Biochemist: The target is a BRCT domain-containing protein from a Rhodospirillaceae bacterium.

Target sequence: MAGKTLVFTGTLTAMGRAEAKMQAERYGARVSNTISKKTDYLIAGEAAGSKATKAQQLGITILSEEEWISLLDDYSS

Starting antibody Fv, numbered sequentially along each chain: VH: QVQLVQSGAEVRKPGASVKVSCKASGDNFRHYQISWVRQAPGQGLEWMGGIHPINGTTNYAQAFQGRVTITANESTSTAYMELSSLRSEDTAIYYCARSRVFDLYFDYWGAGTLVTVSS VL: DIQMTQSPSTLSASIGDRVTITCRASEGIEKLLAWYQQKPGKAPKLLIYKADTLQSGAPSRFSGSGSGTDFTLTISSLQPDDFATYYCQQYRSNPLTFGGGTKLEIK

Here is the predicted structure of the unmutated complex.
Amino acid sequence: MAGKTLVFTGTLTAMGRAEAKMQAERYGARVSNTISKKTDYLIAGEAAGSKATKAQQLGITILSEEEWISLLDDYSS
Amino acid sequence: QVQLVQSGAEVRKPGASVKVSCKASGDNFRHYQISWVRQAPGQGLEWMGGIHPINGTTNYAQAFQGRVTITANESTSTAYMELSSLRSEDTAIYYCARSRVFDLYFDYWGAGTLVTVSS
Amino acid sequence: DIQMTQSPSTLSASIGDRVTITCRASEGIEKLLAWYQQKPGKAPKLLIYKADTLQSGAPSRFSGSGSGTDFTLTISSLQPDDFATYYCQQYRSNPLTFGGGTKLEIK
Repeated sequence: MAGKTLVFTGTLTAMGRAEAKMQAERYGARVSNTISKKTDYLIAGEAAGSKATKAQQLGITILSEEEWISLLDDYSS
Repeated sequence: QVQLVQSGAEVRKPGASVKVSCKASGDNFRHYQISWVRQAPGQGLEWMGGIHPINGTTNYAQAFQGRVTITANESTSTAYMELSSLRSEDTAIYYCARSRVFDLYFDYWGAGTLVTVSS
Repeated sequence: DIQMTQSPSTLSASIGDRVTITCRASEGIEKLLAWYQQKPGKAPKLLIYKADTLQSGAPSRFSGSGSGTDFTLTISSLQPDDFATYYCQQYRSNPLTFGGGTKLEIK
């Protein structure tokens, strides 16, 4: 994930936001609280709200929490 | 062992469409992006687009927007690329290649599929 | 779109030479750059990712450097097997883009 900017939004039911941020940063990503054109991925939990809408408008790749957890396994070796 | 097996060479007339397949062996097909990269004779590499099989999200290079459709079938671990409204300039070798979703460099490539467009 | 410019387009060198190929991005891509080797009639093969990380199985005579916009691929001692075309590729953002290639010819 080195050099990628991620935003987490909504309620993460399997992994807390602090843990999600720690895992992303462990593998070299930057975590931001705001969506911009420099955002590479949005990880959307339940009730994601206006950040998911903004990501769609900007053409940013949106992943669910389940997809995030699934893909994170590729880095845990 | 990871291997990307592509369908065989195709010949088409201008205006037709072609669909090329790419079957991945190995585990975790849904965890990768599958991209299509073409190379015209004597030319460089050109990324056409890719798909994330985990959720079906596609991204296309602007030059191919409207003519290329990339799909994937998780149950068969197969990605497809369909290029429509073919022209002679579309004569090329079409490669599939895979990457991790967050790290978009291509660690495995198919052997390529020659598509020839001639009248 | 981020344009990648490689130079030289063709390079002739002798066995044992130190060879350097350059790649310039039209905007900052940090270290999100890969290098590929392609031999005639074959698919490209990954050599280097993250600008300077050697892919497993690639010969140790290959090395990469750079960050931001300027990148180099170095072959420390050219071997006959290194006759090929080399491509850089940025993966900072979509669309993914390649350099125009550098054809390395052995004298």

Structural biologist: The structures and the effects of every replacement are computed predictions, not measurements.

Biochemist: What does VH F102W do?

Structural biologist: Phe102, in CDR-H3, nestles among target Met1, Tyr41, Leu63, Trp68, Leu71 and Tyr75. Tryptophan is predicted to diminish binding sharply, so the starting design remains our template, the best so far. The variant cannot be placed reliably on the target. Presumably the larger ring overfills this hydrophobic pocket.

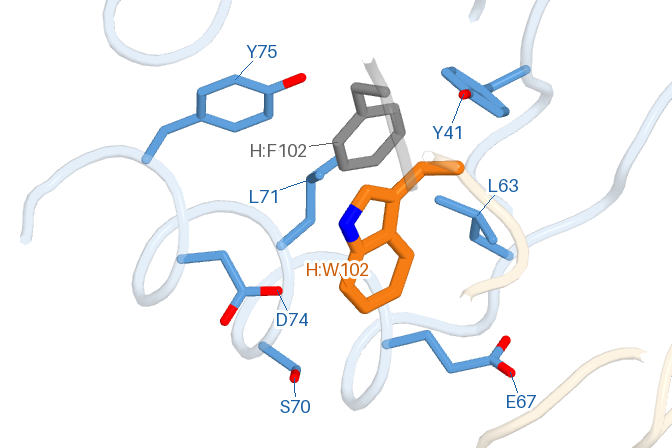
VH F102W, with the old side chain gray, the new one orange, and target residues including Tyr41, Leu63, Leu71 and Tyr75 blue. The close-ups each come from a single predicted structure, whose polar contacts are dashed; some don't hold up in repeat predictions, and the text doesn't count them.

Biochemist: And VH Y32Q, in CDR-H1?

Structural biologist: Tyr32 has no consistent contact with the target. The variant outperforms in silico and becomes the template. Gln32 makes no lasting contact either, but neighboring VH His31 gains a hydrogen bond to the backbone of target Ser70. The benefit may be indirect, through how the loop sits.

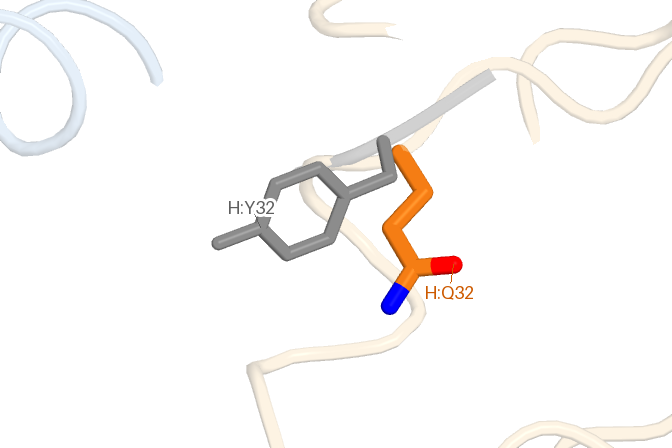
VH Y32Q, with no target residue near enough to show.

Biochemist: What about VH H52E, L104Q and F106L together?

Structural biologist: His52 in CDR-H2 grazes target Thr61. In CDR-H3, Leu104 brushes target Tyr41, while Phe106 has no regular target partner. The combination underperforms in silico and is dropped. Glu52 only skims target Tyr41, Thr61 and Leu63, as Gln104 does Lys4 and Tyr41, and VH Asn55 loses its hydrogen bond to the backbone of target Ile62. That loss may matter, but this variant cannot assign blame to one replacement.

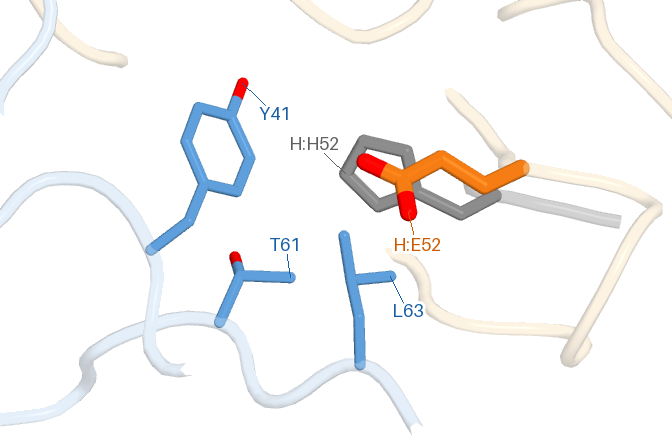
VH H52E beside target Tyr41, Thr61 and Leu63.

Biochemist: How does VH T57S fare?

Structural biologist: Thr57, in CDR-H2, lightly touches target Thr61. Predicted binding is essentially unchanged, and the template keeps threonine. Serine makes the same faint contact, suggesting that the methyl group contributes little.

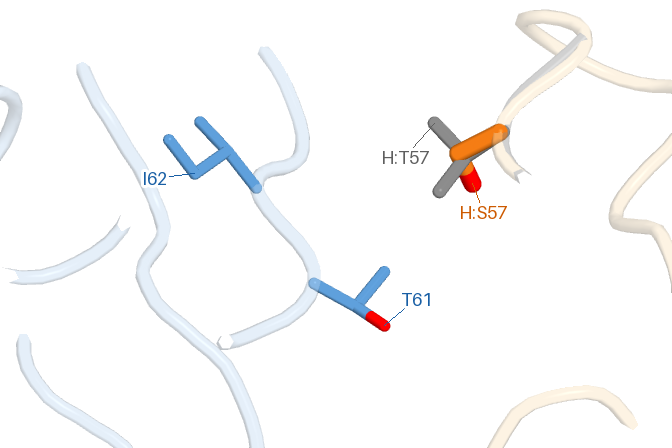
VH T57S near target Thr61 and Ile62.

Biochemist: What happens with VL R92Q?

Structural biologist: Arg92, in CDR-L3, forms a salt bridge with target Asp40 and hydrogen-bonds to the Gly3 backbone, though it lies near the target's positive Lys4 and Arg30. The variant underperforms badly in silico, so arginine stays. Gln92 makes a backbone hydrogen bond to target Lys4, and VL Leu32 gains contact with target Gly3, but arginine's salt bridge and hydrogen bond are gone. They apparently outweigh any repulsion from the nearby positive charges.

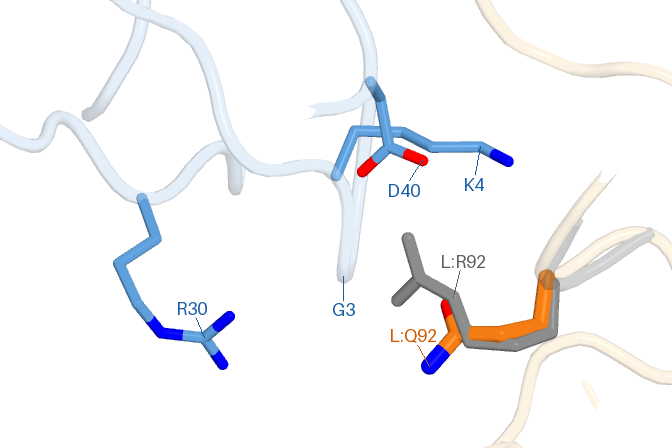
VL R92Q among target Gly3, Lys4, Arg30 and Asp40.

Biochemist: And VH L104P?

Structural biologist: Leu104 has only that glancing contact with target Tyr41. Proline is predicted to boost binding and joins the template. It rests against target Lys4, and its ring may also restrain CDR-H3 in a shape that suits the site.

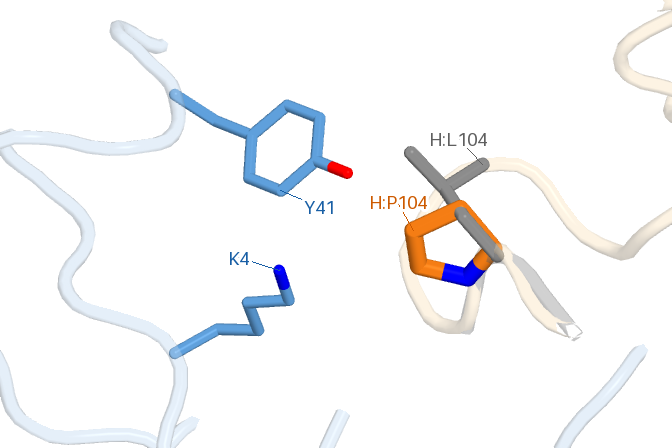
VH L104P beside target Lys4 and Tyr41.

Biochemist: What does VH F106L do alone?

Structural biologist: Phe106 still makes no persistent target contact. The variant performs about level with the template in silico and is not kept. Leucine does not engage the target either, which hints that the earlier triple replacement suffered from its other changes.

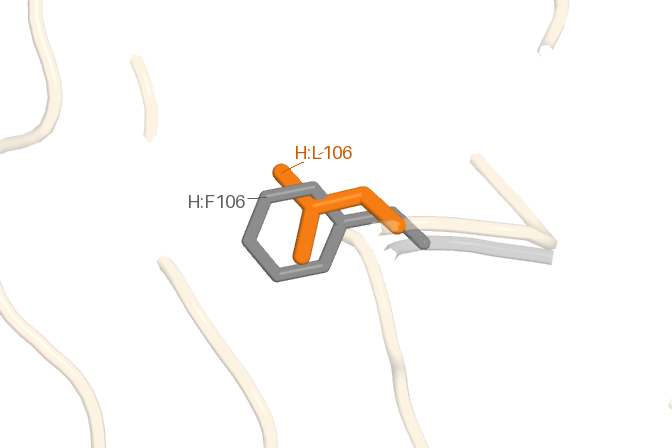
VH F106L, with no target residue within drawing range.

Biochemist: How about VH N55I, T57K and D103L?

Structural biologist: Asn55, in CDR-H2, lies against target Glu67 and hydrogen-bonds to it and to the Ile62 backbone. Thr57 skims target Thr61 and Ile62. Asp103, in CDR-H3, hydrogen-bonds to target Tyr75 and the Met1 backbone. Together the replacements are predicted to diminish binding greatly, and the template stands. No dependable bound arrangement emerges. Isoleucine and leucine side chains cannot supply those hydrogen bonds, a plausible cause, though the individual effects are unresolved.

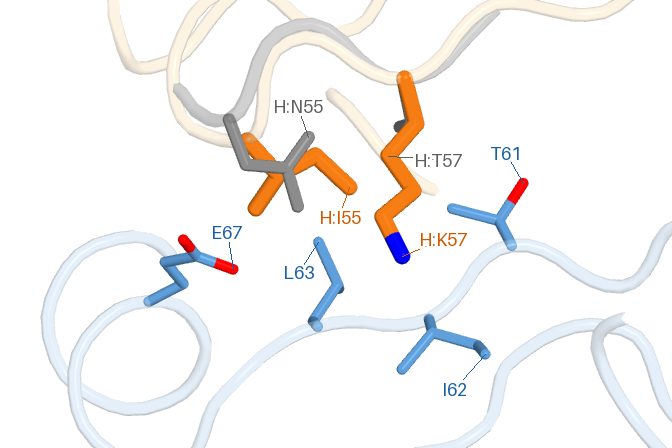
VH N55I and T57K, overlaid on the template's pose, with target Thr61, Ile62, Leu63 and Glu67.

Biochemist: What about VH H52I and P53L with VL K31E?

Structural biologist: In this template, VH His52 leans on target Thr61. Neither its neighbor Pro53 nor VL Lys31, in CDR-L1, holds a target contact. This variant outperforms in silico, and all three replacements enter the template. Ile52 still meets Thr61, Leu53 and Glu31 find no stable target partner, and VH Pro104 loses its contact with target Lys4. The contacts do not explain the gain, and no single replacement can take the credit.

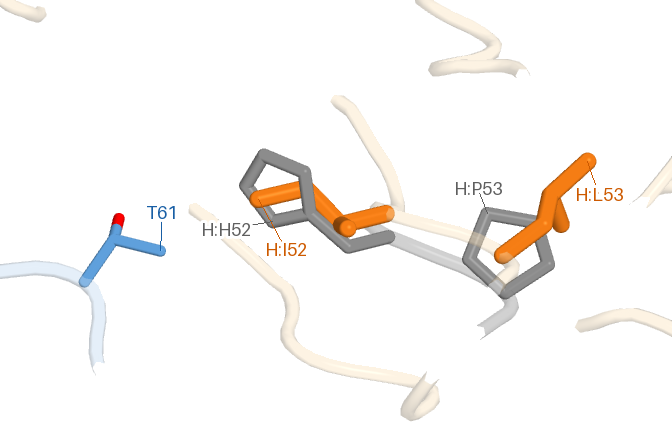
VH H52I and P53L near target Thr61.

Biochemist: And VL K50R, in CDR-L2?

Structural biologist: Lys50 sits against target Ala2. Predicted binding stays about the same, so lysine remains. Arginine only brushes Ala2, suggesting that a close fit here is not critical.

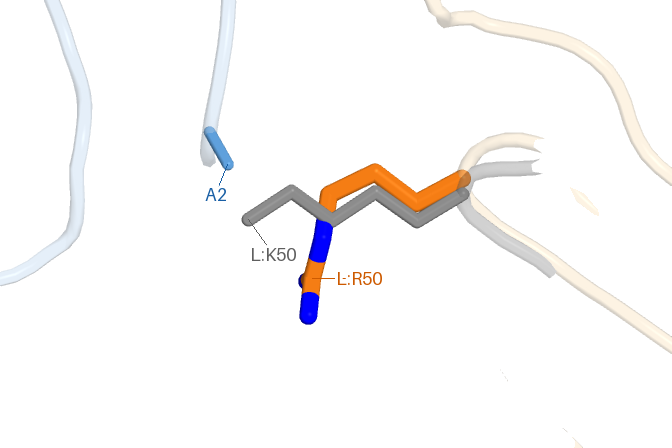
VL K50R beside target Ala2.

Biochemist: What comes of VH H31Y and F102I with VL R92T?

Structural biologist: VH His31 hydrogen-bonds to target Ser70 and Asp74 and contacts Leu71. VH Phe102 fills the hydrophobic pocket, and VL Arg92 bonds with target Gly3, Lys4 and Asp40. The variant underperforms severely in silico and is discarded. Its placement is too uncertain to read new contacts. A poorly filled pocket, a missing salt bridge and altered hydrogen bonding could each contribute.

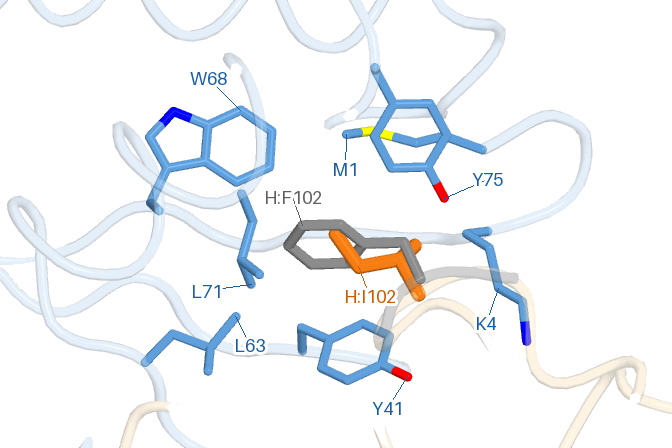
VH F102I amid target residues including Met1, Tyr41, Leu63, Trp68, Leu71 and Tyr75.

Biochemist: How does VH I54P fare?

Structural biologist: Ile54, in CDR-H2, lies across target Glu67 and Leu71. Proline is predicted to diminish binding steeply, so isoleucine stays. Pro54 hardly reaches Glu67 and loses Leu71, while VL Lys50 loses its contact with target Ala2. Proline is probably too short to cover this patch of helix, and it may distort the loop.

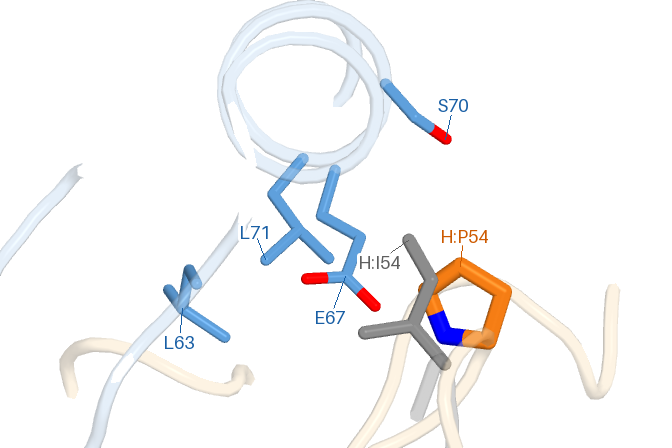
VH I54P near target Leu63, Glu67, Ser70 and Leu71.

Biochemist: And VL L32S?

Structural biologist: Leu32, in CDR-L1, covers target Gly3 and Lys4. The variant underperforms in silico and is set aside. Serine manages only a faint touch on target Ala2, so a small polar group seems a poor substitute for leucine's nonpolar bulk.

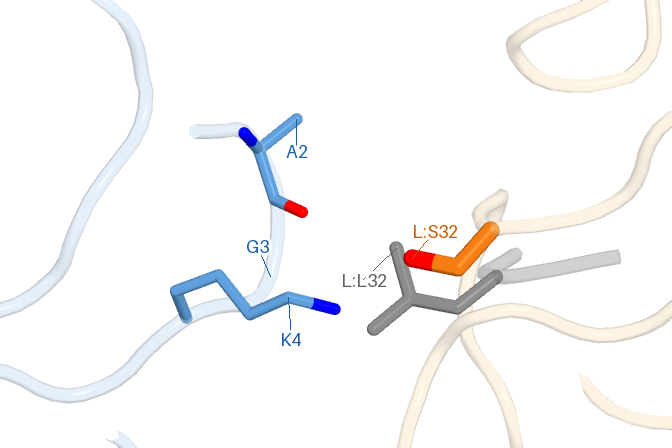
VL L32S beside target Ala2, Gly3 and Lys4.

Biochemist: What about VH F102T with VL L32N and R92F?

Structural biologist: As before, VH Phe102 occupies the pocket, VL Leu32 covers target Gly3 and Lys4, and VL Arg92 pairs with target Asp40. The combination is predicted to diminish binding greatly, and none of it is kept.

Thr102 retains target Met1 and Tyr41 and hydrogen-bonds to Tyr75, but gives up Leu63, Trp68 and Leu71. Asn32 hydrogen-bonds to the backbone of target Ala2, and Phe92 keeps only its backbone bond to target Lys4. VH His31 also loses its bond to the target's Ser70 backbone, and VL Lys50 its contact with target Ala2. The new hydrogen bonds probably cannot repay the lost hydrophobic contacts and salt bridge.

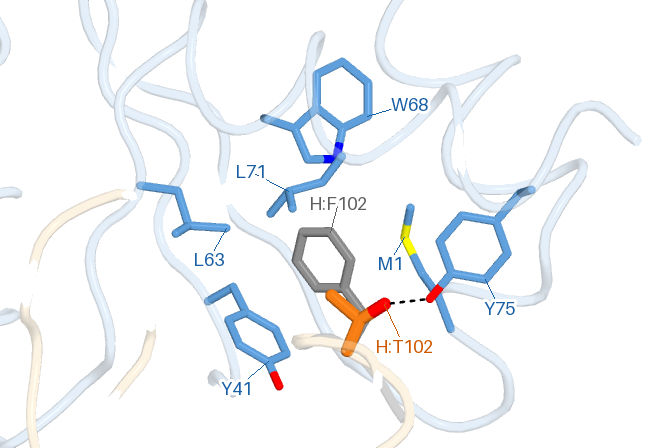
VH F102T among target Met1, Tyr41, Leu63, Trp68, Leu71 and Tyr75.

Biochemist: What does VH V101F do?

Structural biologist: Val101, in CDR-H3, contacts target Leu71, and its backbone hydrogen-bonds to target Tyr41. The variant underperforms by a wide margin in silico, so valine stays. Phenylalanine reaches target Tyr41, Thr61, Leu63 and Leu71, but the hydrogen bond disappears. VH Arg100 also stops resting against target Asp74, and VL Arg92 loses its backbone bond to target Lys4. The ring likely gains its contacts by pushing the interface out of alignment.

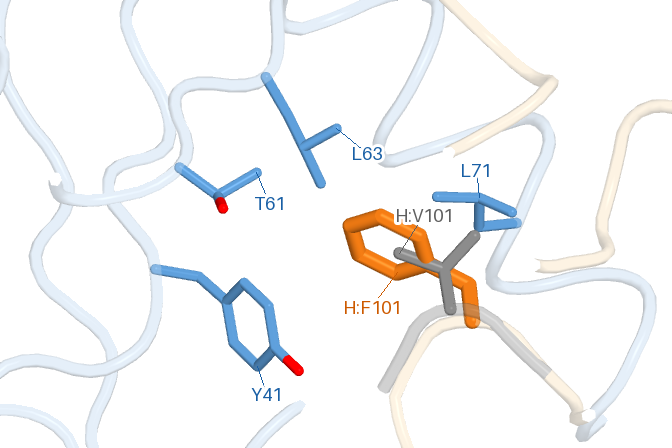
VH V101F beside target Tyr41, Thr61, Leu63 and Leu71.

Biochemist: Which design comes out best overall?

Structural biologist: The template carrying VH Y32Q, H52I, P53L and L104P with VL K31E, which far outperforms the starting design in silico and has a confidently predicted interface.

Its sequence: VH: QVQLVQSGAEVRKPGASVKVSCKASGDNFRHQQISWVRQAPGQGLEWMGGIILINGTTNYAQAFQGRVTITANESTSTAYMELSSLRSEDTAIYYCARSRVFDPYFDYWGAGTLVTVSS VL: DIQMTQSPSTLSASIGDRVTITCRASEGIEELLAWYQQKPGKAPKLLIYKADTLQSGAPSRFSGSGSGTDFTLTISSLQPDDFATYYCQQYRSNPLTFGGGTKLEIK

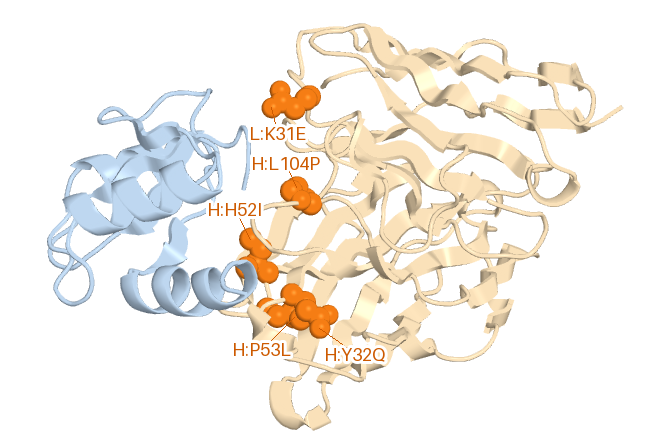
The whole final complex, with the target pale blue, the binder pale orange, and side chains that differ from the start as orange spheres.

Biochemist: So what does this target want from a binder?

Structural biologist: The predictions favor a closely fitted hydrophobic center: phenylalanine at VH 102 in the pocket, compact valine at VH 101, and isoleucine at VH 54 against target Glu67 and Leu71. They also favor leucine at VL 32 over target Gly3 and Lys4, and arginine at VL 92 for target Asp40.

Around these, the best model keeps hydrogen bonds from VH His31 to target Ser70 and Asp74, VH Asn55 to target Ile62 and Glu67, and VH Asp103 to target Met1 and Tyr75, although these positions change only in combinations. The bonds from VH Arg100, VL Glu30 and VL Tyr91 to target Asp74, Arg30 and Lys4, respectively, persist but are untested.

Predicted binding improves through replacements at the margins, where direct contact is light or absent. The predictions argue against enlarging VH 101 or 102, putting proline at VH 54, shrinking VL 32 to serine, or giving up the salt bridge at VL 92.